Substitutions in a nanobody against Cas2

The target is the bacterial CRISPR-associated endoribonuclease Cas2.

Target sequence: MDNWDFLDEDFEKEIFEDNFTVIIIYDIISNKRRTQLSKLLSAFGFRIQKSAFECLLTREKYKLLIEKIDRYAKPEDLIRIYRLNQNVVTQIYGEKLENENEMYYFF

Starting nanobody, numbered sequentially along the chain like the target: QVQLQESGGGLVQAGGSLRLSCAASGSSFESGLNTWYRQAPGKQREWVATMVDEDLLFYASSVEGRFTLSRDNAKNTVYLQMNSLKPEDTAVYYCNLLEKGVDYWGQGTQVTVSS

Folding the sequences together gives this model.
């Protein structure tokens, strides 16, 4: 991949459009590798279920995330990535169960 | 709040080695993604390497085999060991921490490789 992608045009002009909501769900057999993927995803967004993350990403961050997942993934992994449009409707039950618990662990 | 401080840059002859350090305060390298970038004068900023953890590391093809990332969790510091340096490696090197969608940057450290 060419390095000029990082310097493509005025970044702020492209951001005027929108951030993307991205949902990543996964089933990784190895406990160690599952923890590694969780750490990678936590840099970009929030855990919303045991094996699911929600990320609000710029186009640049989305490309970065996909590149890292591509390098991480193995044939035995199950990883699904959904990029949602701006008009998606969300219903949430069990408020503060997943990401809030992750944030409020014992001190 | 979150601050990153690079060190270890300098002048070195081609074929030599340097170790860059990036110490974090206000956050932890264990909780985020560490990336090194570099930028030479008049050139585009270039990705160098990314650490997810000590066993999941990614390197640009231009540095693979020569550069090694590591981390000392007790000191909350990451290191970029640069071996077999070439004049093309001359650049300002920047430490980055990505945490929950937010980038934190160091001020950069100059590396100059003389022929």
């Amino acid at each position: 991949m060419d390095n000029w992608d990082f310097l493509d045009e005025d970044f702020e002009k492209e951001i005027f459009e929108d951030n993307f909501t991205v949902i990543i769900i996964y089933d990784i057999i190895s406990n160690k590798r599952r923890t590694q993927l969780s750490k990678l995803l936590s840099a970009f967004g929030f855990r919303i279920q045991k094996s699911a993350f929600e990320c609000l990403l710029t186009r640049e961050k989305y490309k970065l995330l996909i590149e890292k997942i591509d390098r991480y993934a193995k044939p035995e992994d199950l990883i699904r990535i959904y990029r949602l449009n701006q008009n998606v409707v969300t219903q949430i039950y069990g408020e503060k169960l997943e990401n809030e618990n992750e944030m409020y662990y014992f001190f | 709040q979150v601050q990153l401080q690079e060190s270890g840059g300098g002048l070195v002859q081609a074929g030599g080695s340097l170790r860059l350090s990036c110490a974090a305060s206000g956050s932890s390298f264990e909780s985020g993604l560490n990336t090194w970038y570099r930028q030479a004068p008049g050139k585009q900023r270039e990705w160098v390497a990314t650490m997810v953890d000590e066993d999941l590391l990614f390197y640009a093809s231009s540095v693979e085999g020569r550069f090694t990332l590591s981390r000392d969790n007790a000191k909350n510091t990451v290191y970029l060991q640069m071996n077999s340096l070439k004049p093309e490696d001359t650049a300002v090197y920047y430490c980055n921490l990505l945490e929950k969608g937010v980038d934190y940057w160091g001020q950069g450290t100059q590396v100059t490789v003389s022929s």

All structures and binding effects here are computed rather than measured, so they may be mistaken.

Step 1 makes E30D in the starting nanobody, which is the template until a variant improves on it. The prediction is essentially unaltered binding. Neither glutamate nor the shorter aspartate at this CDR1 position keeps a steady contact with the target, so there is probably little to gain or lose. The template keeps Glu30.

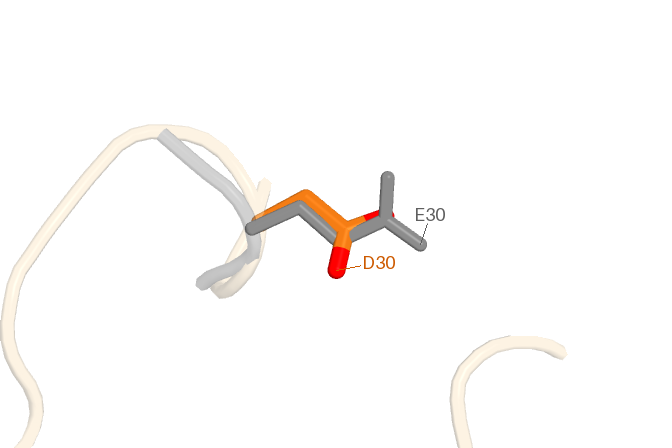
E30D, with no target residue near enough to draw; close-ups show the old side chain in gray, the new one in orange and target residues in blue. Each close-up shows one of several predicted models, with close polar atoms joined by dashes; only those that persist from model to model count as bonds in the text.

Step 2 compares the template with an L33F, L56F, F58N variant, and the better predicted binder is the template, by far. In CDR1, Phe33 keeps the leucine's contacts with target Leu40, Ala43 and Phe44 and adds Lys68. In CDR2, Phe56 still lies against target Gln36 and Tyr72, but Asn58 gives up the old ring's contacts with Lys68 and Arg71. Binder Thr50 gains a hydrogen bond to target Lys68, while binder Asp53 leaves target Gln36 and binder Asp55 loses its salt bridge to target Lys32. The blame cannot be assigned to one substitution.

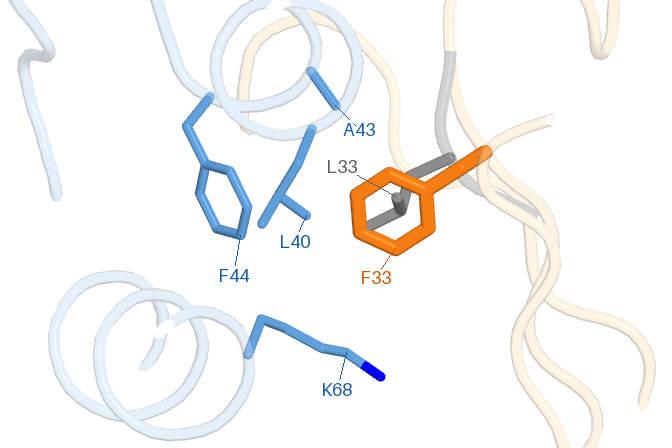
L33F with target Leu40, Ala43, Phe44 and Lys68.

In step 3, D53S and D55V in CDR2, with K100V in CDR3, are predicted to weaken binding greatly. The template's Asp53 hydrogen-bonds to target Gln36, and its Asp55 pairs with target Lys32. Its Lys100 rests on target Phe46 and bonds backbone to backbone with Ala43. The variant cannot be placed reliably, perhaps because both loops are disturbed at once.

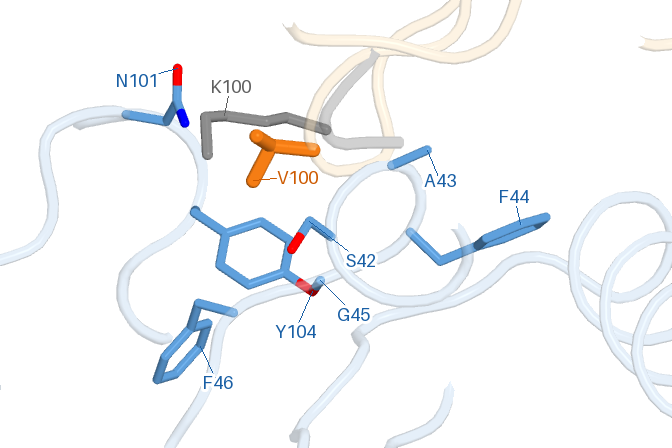
K100V beside the target stretch from Ser42 to Phe46.

Step 4 evaluates D53N, L98T and D103S, and the computed call is strongly unfavorable. Besides altering the partner of target Gln36, the set shortens binder Leu98, which sits against target Ala43, Phe44 and Lys61, and removes the charge that pairs binder Asp103 with Lys61. No dependable pose emerges, so the loss of these CDR3 contacts is only a plausible cause.

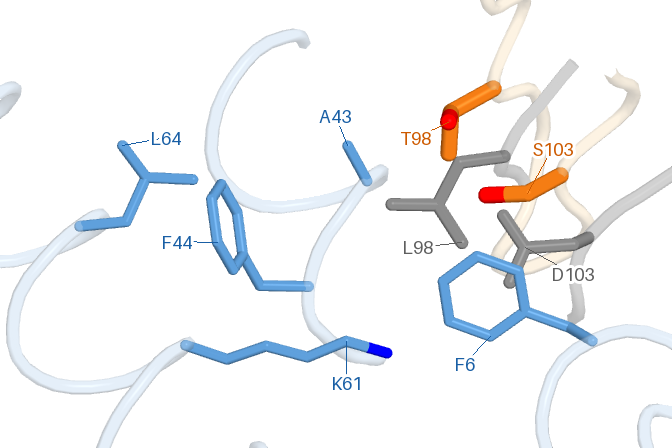
L98T and D103S with target Ala43, Phe44, Lys61 and Leu64.

For T50I, D55L and G101P in step 5, the model gives severely impaired binding. The original residues touch target Lys68, pair with Lys32 and bond to the backbone of Ala43, respectively. Leucine cannot form a salt bridge, and proline restricts the backbone and lacks an amide hydrogen. Either could matter, but the variant's placement is too uncertain to tell.

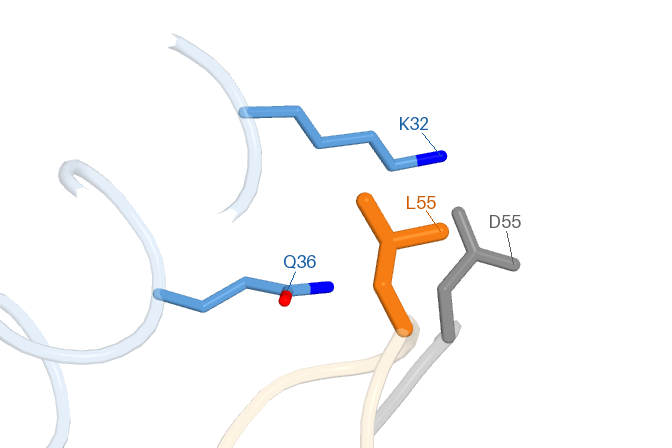
D55L with target Lys32 and Gln36, the variant laid onto the template's pose.

Between the template and the L98G, G101F variant of step 6, the template is expected to bind better. Gly98 only grazes target Ala43, giving up the leucine's packing. Phe101 lies along target Phe44, Gly45 and Phe46, but neither it nor binder Lys100 retains a backbone bond to Ala43. The pose shifts, and binder Glu30, Leu33 and Val52 make new contacts with target Lys39. These apparently do not repay what CDR3 loses.

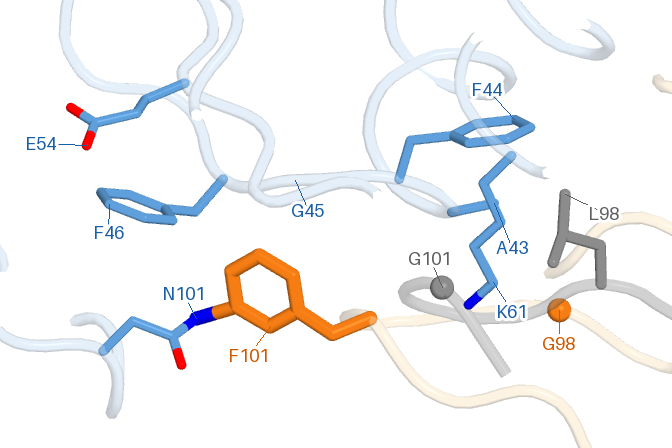
G101F and L98G with target Ala43 through Phe46 and Lys61.

In step 7, L33F in CDR1, with E99I and G101E in CDR3, weakens predicted binding sharply. Phe33 meets the same target residues as the leucine, and Ile99 loses a marginal contact with target Ala43. Glu101 keeps the backbone bond to Ala43 and adds packing against target Phe44 and Gly45. However, binder Lys100 loses its own bond to Ala43, and binder Asp53 stops packing against target Gln36. The added bulk may unsettle the neighboring contacts.

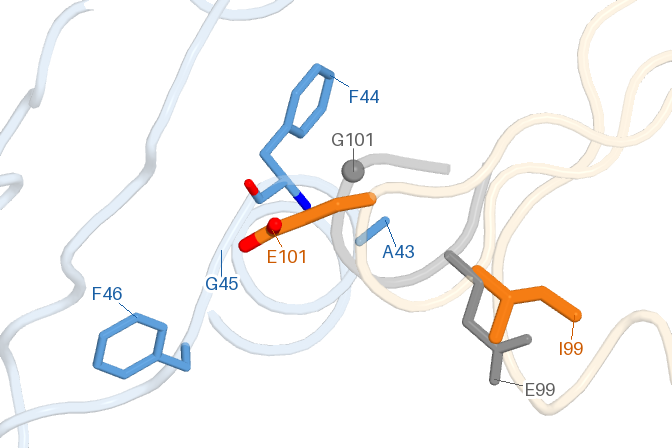
G101E and E99I with target Ala43, Phe44, Gly45 and Phe46.

Step 8 tests L56S alone, and the prediction is strongly unfavorable. The template's Leu56 rests against target Gln36 and Tyr72, and with serine there the model finds no convincing pose. A small polar side chain presumably cannot cover the surface that leucine buries, which points to this CDR2 position as an important support.

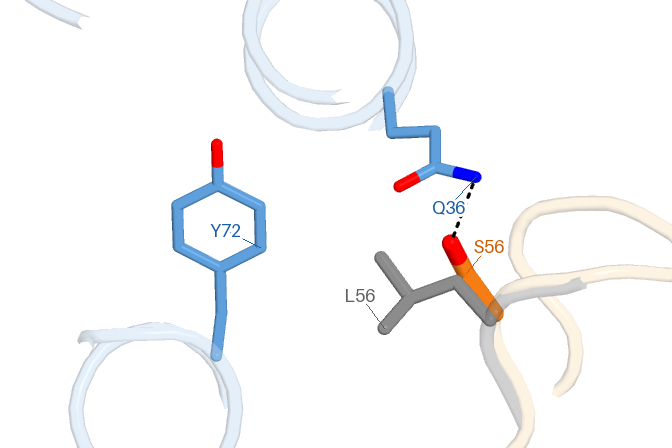
L56S with target Gln36 and Tyr72.

Model output for F58V and E99N in step 9 is greatly impaired binding. Val58 still reaches target Arg71 but loses the phenylalanine's contact with Lys68, while Asn99 only brushes target Ser42 and Ala43. Binder Thr50 gains a hydrogen bond to target Lys68, and binder Leu33 comes away from target Phe44. Reduced packing may contribute, though these modest changes do not clearly explain so large a drop.

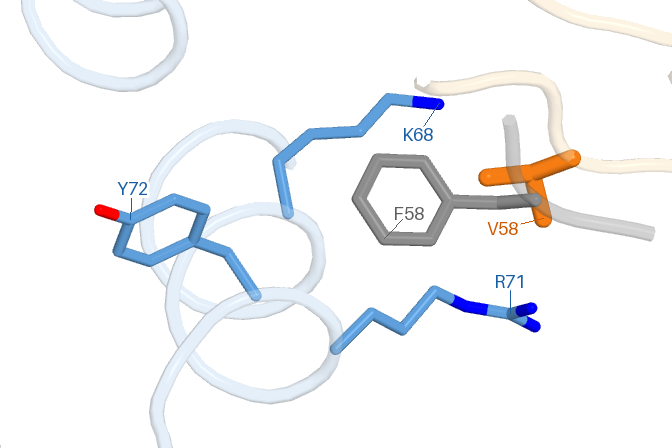
F58V with target Lys68, Arg71 and Tyr72.

Step 10 sets the template against a T50S, F58S, E99M variant, and the better predicted binder is the variant. Ser50 hydrogen-bonds to target Lys68 where threonine only packed, Ser58 touches just target Arg71, and Met99 stays at the fringe by target Ser42 and Ala43. Binder Gly101 gains a backbone bond with target Phe44, and the binder's own Arg71 no longer sits near the like charge of target Lys39, although binder Leu33 leaves target Leu40 and Ala43. Better backbone pairing and less repulsion could explain the gain, but no substitution is isolated. All three are carried into the new template.

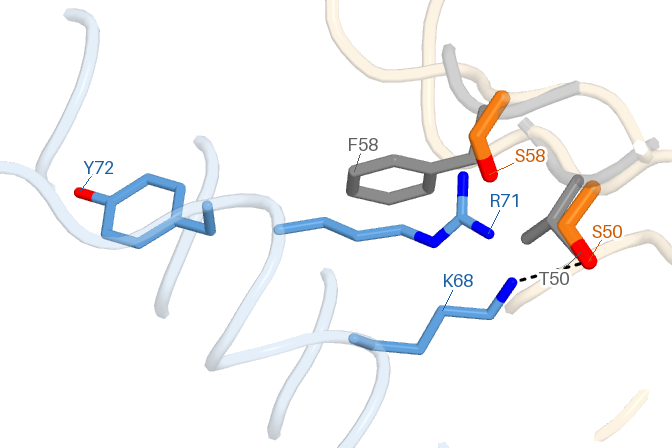
F58S and T50S with target Lys68, Arg71 and Tyr72.

In step 11, the CDR3 substitutions L98K, M99I and K100L are expected to weaken binding greatly. Lys98 puts a positive charge where leucine lay against target Ala43, Phe44 and the positively charged Lys61. Binder Met99 has little contact to lose, but Lys100 covers target Phe46 and pairs with the backbone of Ser42 and Ala43. Repulsion is a reasonable guess, with no trustworthy pose to confirm it.

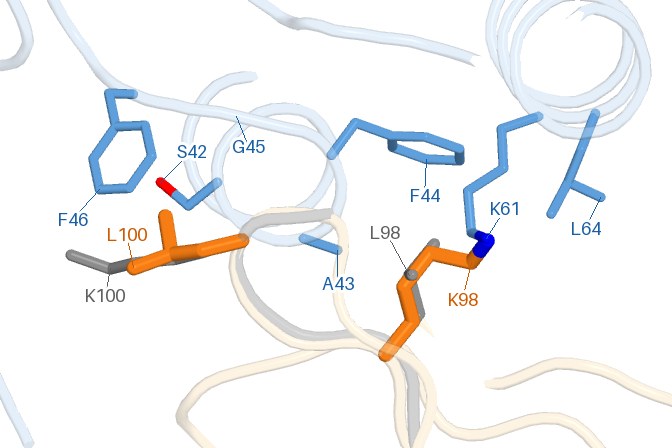
K100L and L98K with target Ser42 through Phe46 and Lys61, the variant laid onto the template's pose.

Step 12 evaluates D53L, and the computed call is unfavorable. Leu53 keeps the aspartate's contact with target Gln36 and adds Lys39, while binder Asp55 stops packing against target Lys32. This polar, positively charged part of the target probably suits aspartate better than a hydrophobic side chain, even one that touches more.

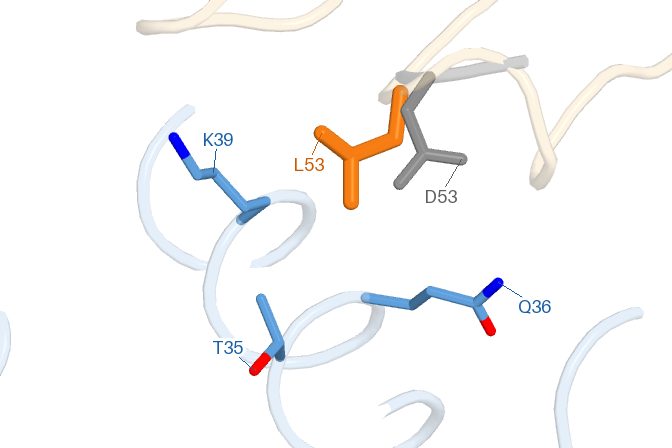
D53L with target Thr35, Gln36 and Lys39.

For L33F alone, in step 13, the model gives severely impaired binding. Leu33 in this template touches only target Phe44, whereas the ring also reaches Leu40, Leu64 and Lys68. Meanwhile binder Ser50 loses its hydrogen bond to target Lys68, binder Gly101 its backbone bond to target Phe44, and binder Asp55 its packing with target Lys32. The ring seems too bulky for the site, consistent with both earlier variants that contain it.

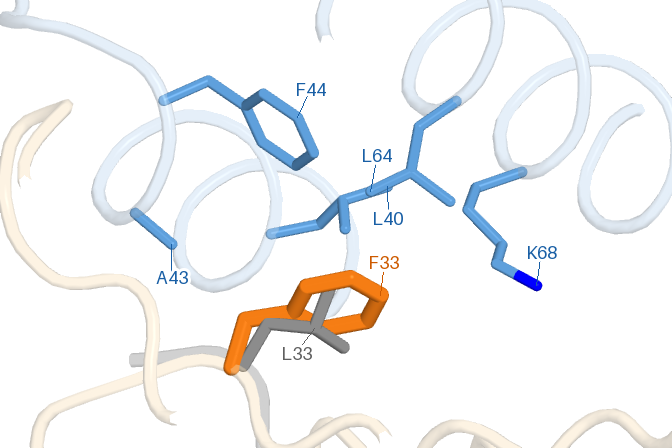
L33F among target Leu40, Ala43, Phe44, Leu64 and Lys68.

Of the template and the Y59T, L98R variant in step 14, the template is predicted to bind better. Thr59 loses the tyrosine's faint contact with target Arg71. The nanobody adopts a different pose, in which its Arg98 still touches target Phe44 and hydrogen-bonds to the target backbone at Phe44 and Leu56, but lies close to target Lys61. As with lysine, a positive charge here appears to be a poor exchange for leucine.

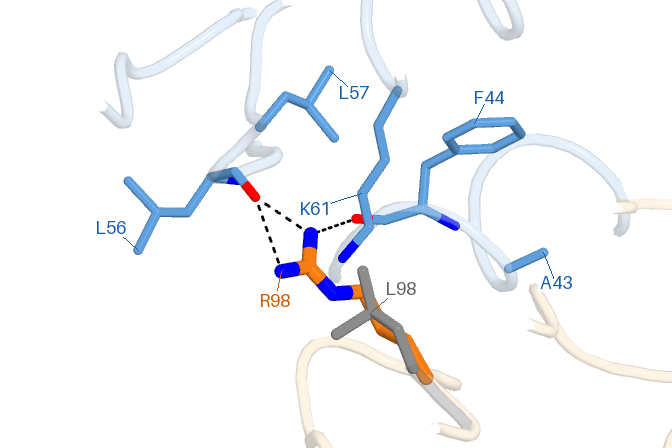
L98R with target Phe44, Leu56 and Lys61, the template laid onto the new pose.

In step 15, S50H in CDR2 and D103W in CDR3 weaken modelled binding by a wide margin. His50 touches target Lys68 without the serine's hydrogen bond, and Trp103 lies against target Lys61 and Leu64 without the aspartate's salt bridge. The backbone of binder Gly101 picks up a bond to Lys61, while binder Ser58 leaves target Arg71. Both substitutions trade a polar interaction with a lysine for bulk, which may be the cost.

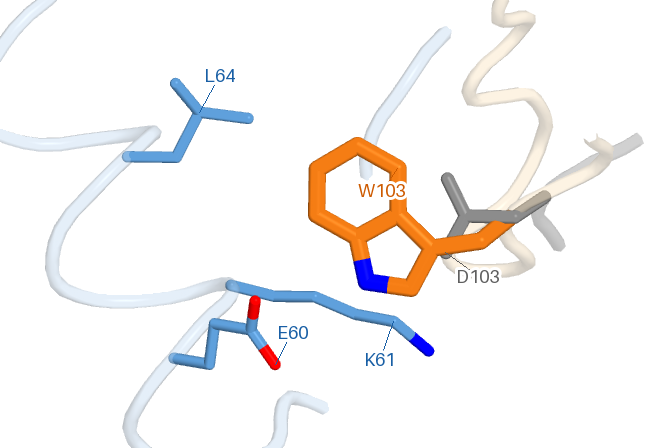
D103W with target Glu60, Lys61 and Leu64.

Step 16 tests D53E, L56I and Y59S, and the prediction is strongly unfavorable. Glu53 moves from target Gln36 to a salt bridge with Lys39, and binder Asp55 gains a hydrogen bond to target Gln36 but loses packing with Lys32. Ile56 keeps target Gln36 and loses Tyr72, while position 59 stays marginal. The new polar bonds do not rescue the variant, possibly because isoleucine's branching or glutamate's length alters the fit of CDR2.

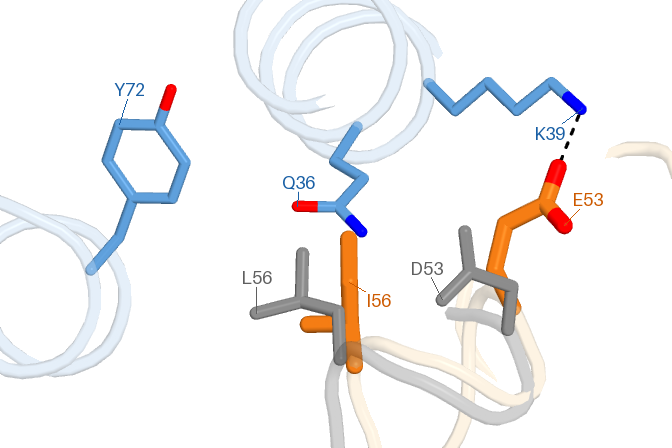
D53E and L56I with target Gln36, Lys39 and Tyr72.

Model output for S50P and L98M in step 17 is greatly impaired binding. Pro50 touches target Lys68 but has no hydroxyl to bond with it, and Met98 keeps target Phe44 and Lys61 but loses Ala43. Binder Lys100 also loses its backbone bond to target Ser42, though framework Trp47 gains contact with target Glu67. Either substitution could be responsible.

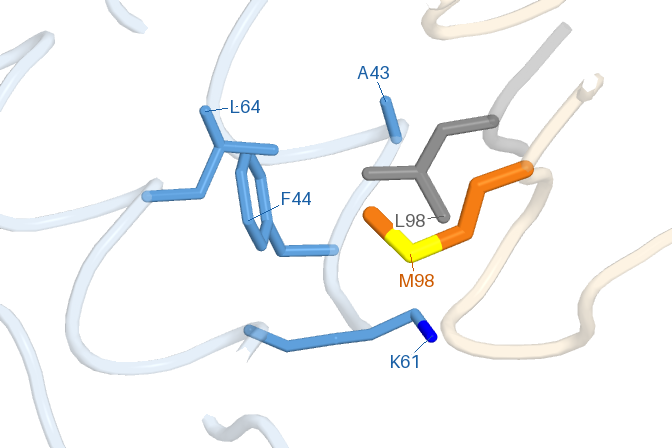
L98M with target Ala43, Phe44, Lys61 and Leu64.

Step 18 compares the template with its S58W variant, and the better predicted binder is the variant. Where serine touches only target Arg71, tryptophan spreads across Leu40, Lys68 and Arg71 and hydrogen-bonds to the backbone of Lys68. Binder Leu33 regains target Leu40, and binder Tyr59 gains a backbone hydrogen bond to target Arg71. A broad ring suits the long aliphatic stems of lysine and arginine, which likely outweighs the bonds lost from binder Ser50 to target Lys68 and from binder Gly101 to target Phe44. Trp58 joins the template.

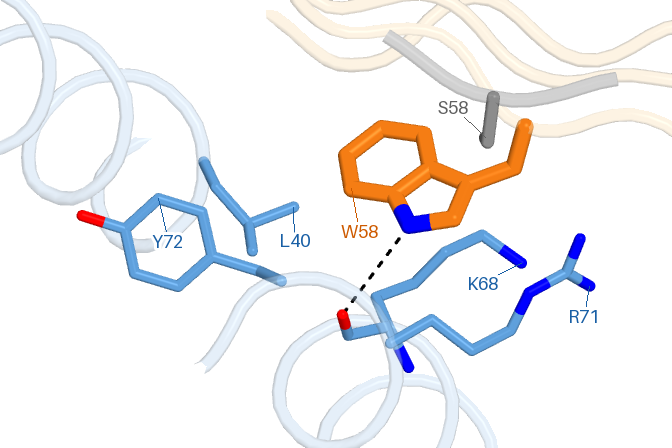
S58W with target Leu40, Lys68, Arg71 and Tyr72.

In step 19, F29L in CDR1 and S50T in CDR2 strengthen predicted binding. Position 29 has no lasting target contact before or after. Thr50 both packs against and hydrogen-bonds to target Lys68, which the serine only grazes. Binder Leu33 regains target Ala43, and binder Trp58 exchanges target Leu40 for Tyr72, while the hydrogen bonds gained in step 18 disappear. Threonine may fit better beside tryptophan, but an indirect effect of Leu29 cannot be excluded. Both substitutions are kept.

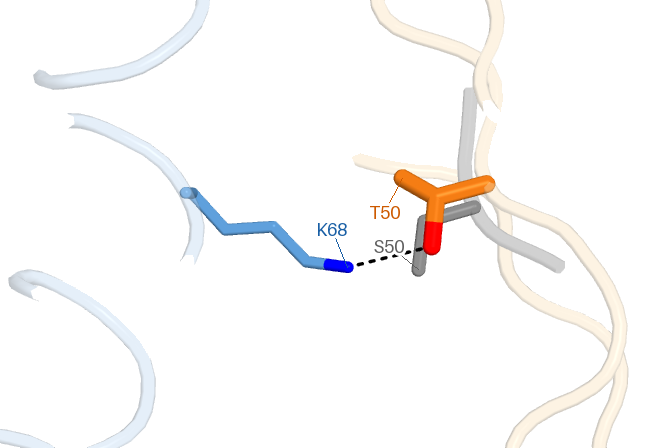
S50T with target Lys68.

This variant is the best design overall, and is predicted to bind far better than the start. It carries F29L, F58W and E99M, with position 50 back at its original threonine.

Final sequence: QVQLQESGGGLVQAGGSLRLSCAASGSSLESGLNTWYRQAPGKQREWVATMVDEDLLWYASSVEGRFTLSRDNAKNTVYLQMNSLKPEDTAVYYCNLLMKGVDYWGQGTQVTVSS

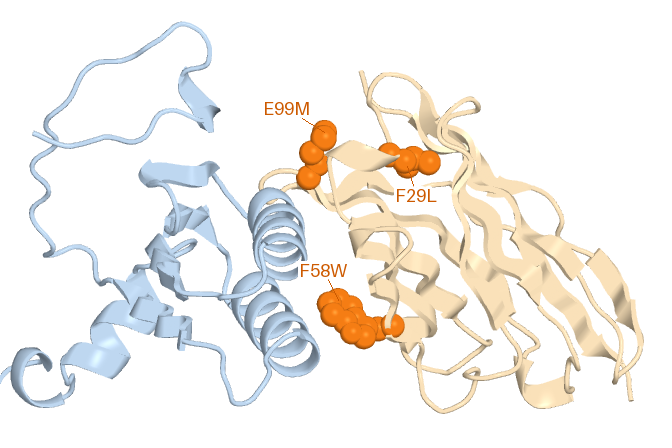
The whole final complex, with the target in pale blue, the binder in pale orange and side chains that differ from the start as orange spheres.

The predictions favor a binder that covers the target's hydrophobic patch at Leu40, Ala43 and Phe44 with medium-sized aliphatic side chains, here binder Leu33, Val52 and Leu98. Alongside, they favor tryptophan at binder position 58, lying over target Lys68, Arg71 and Tyr72, and leucine at position 56 against target Gln36. Single substitutions support the choices at 33, 56 and 58, whereas the case for Leu98 rests on combined changes.

Around that center, the favored designs give the target's lysines polar partners: aspartate at binder position 55 for Lys32, at 53 for Lys39 and nearby Gln36, and at 103 for Lys61, with a small hydroxyl side chain at 50 for Lys68. They also keep binder Lys100 and Gly101 paired with the target backbone around Ser42 and Ala43.

The predictions disfavor phenylalanine at binder position 33, leucine at 53 and serine at 56. Less certainly, they argue against a positive charge at 98, proline at 50, and replacing Gly101 or Asp103. Added bulk is favored at 58, but elsewhere it tends to bring new contacts at the expense of the existing fit.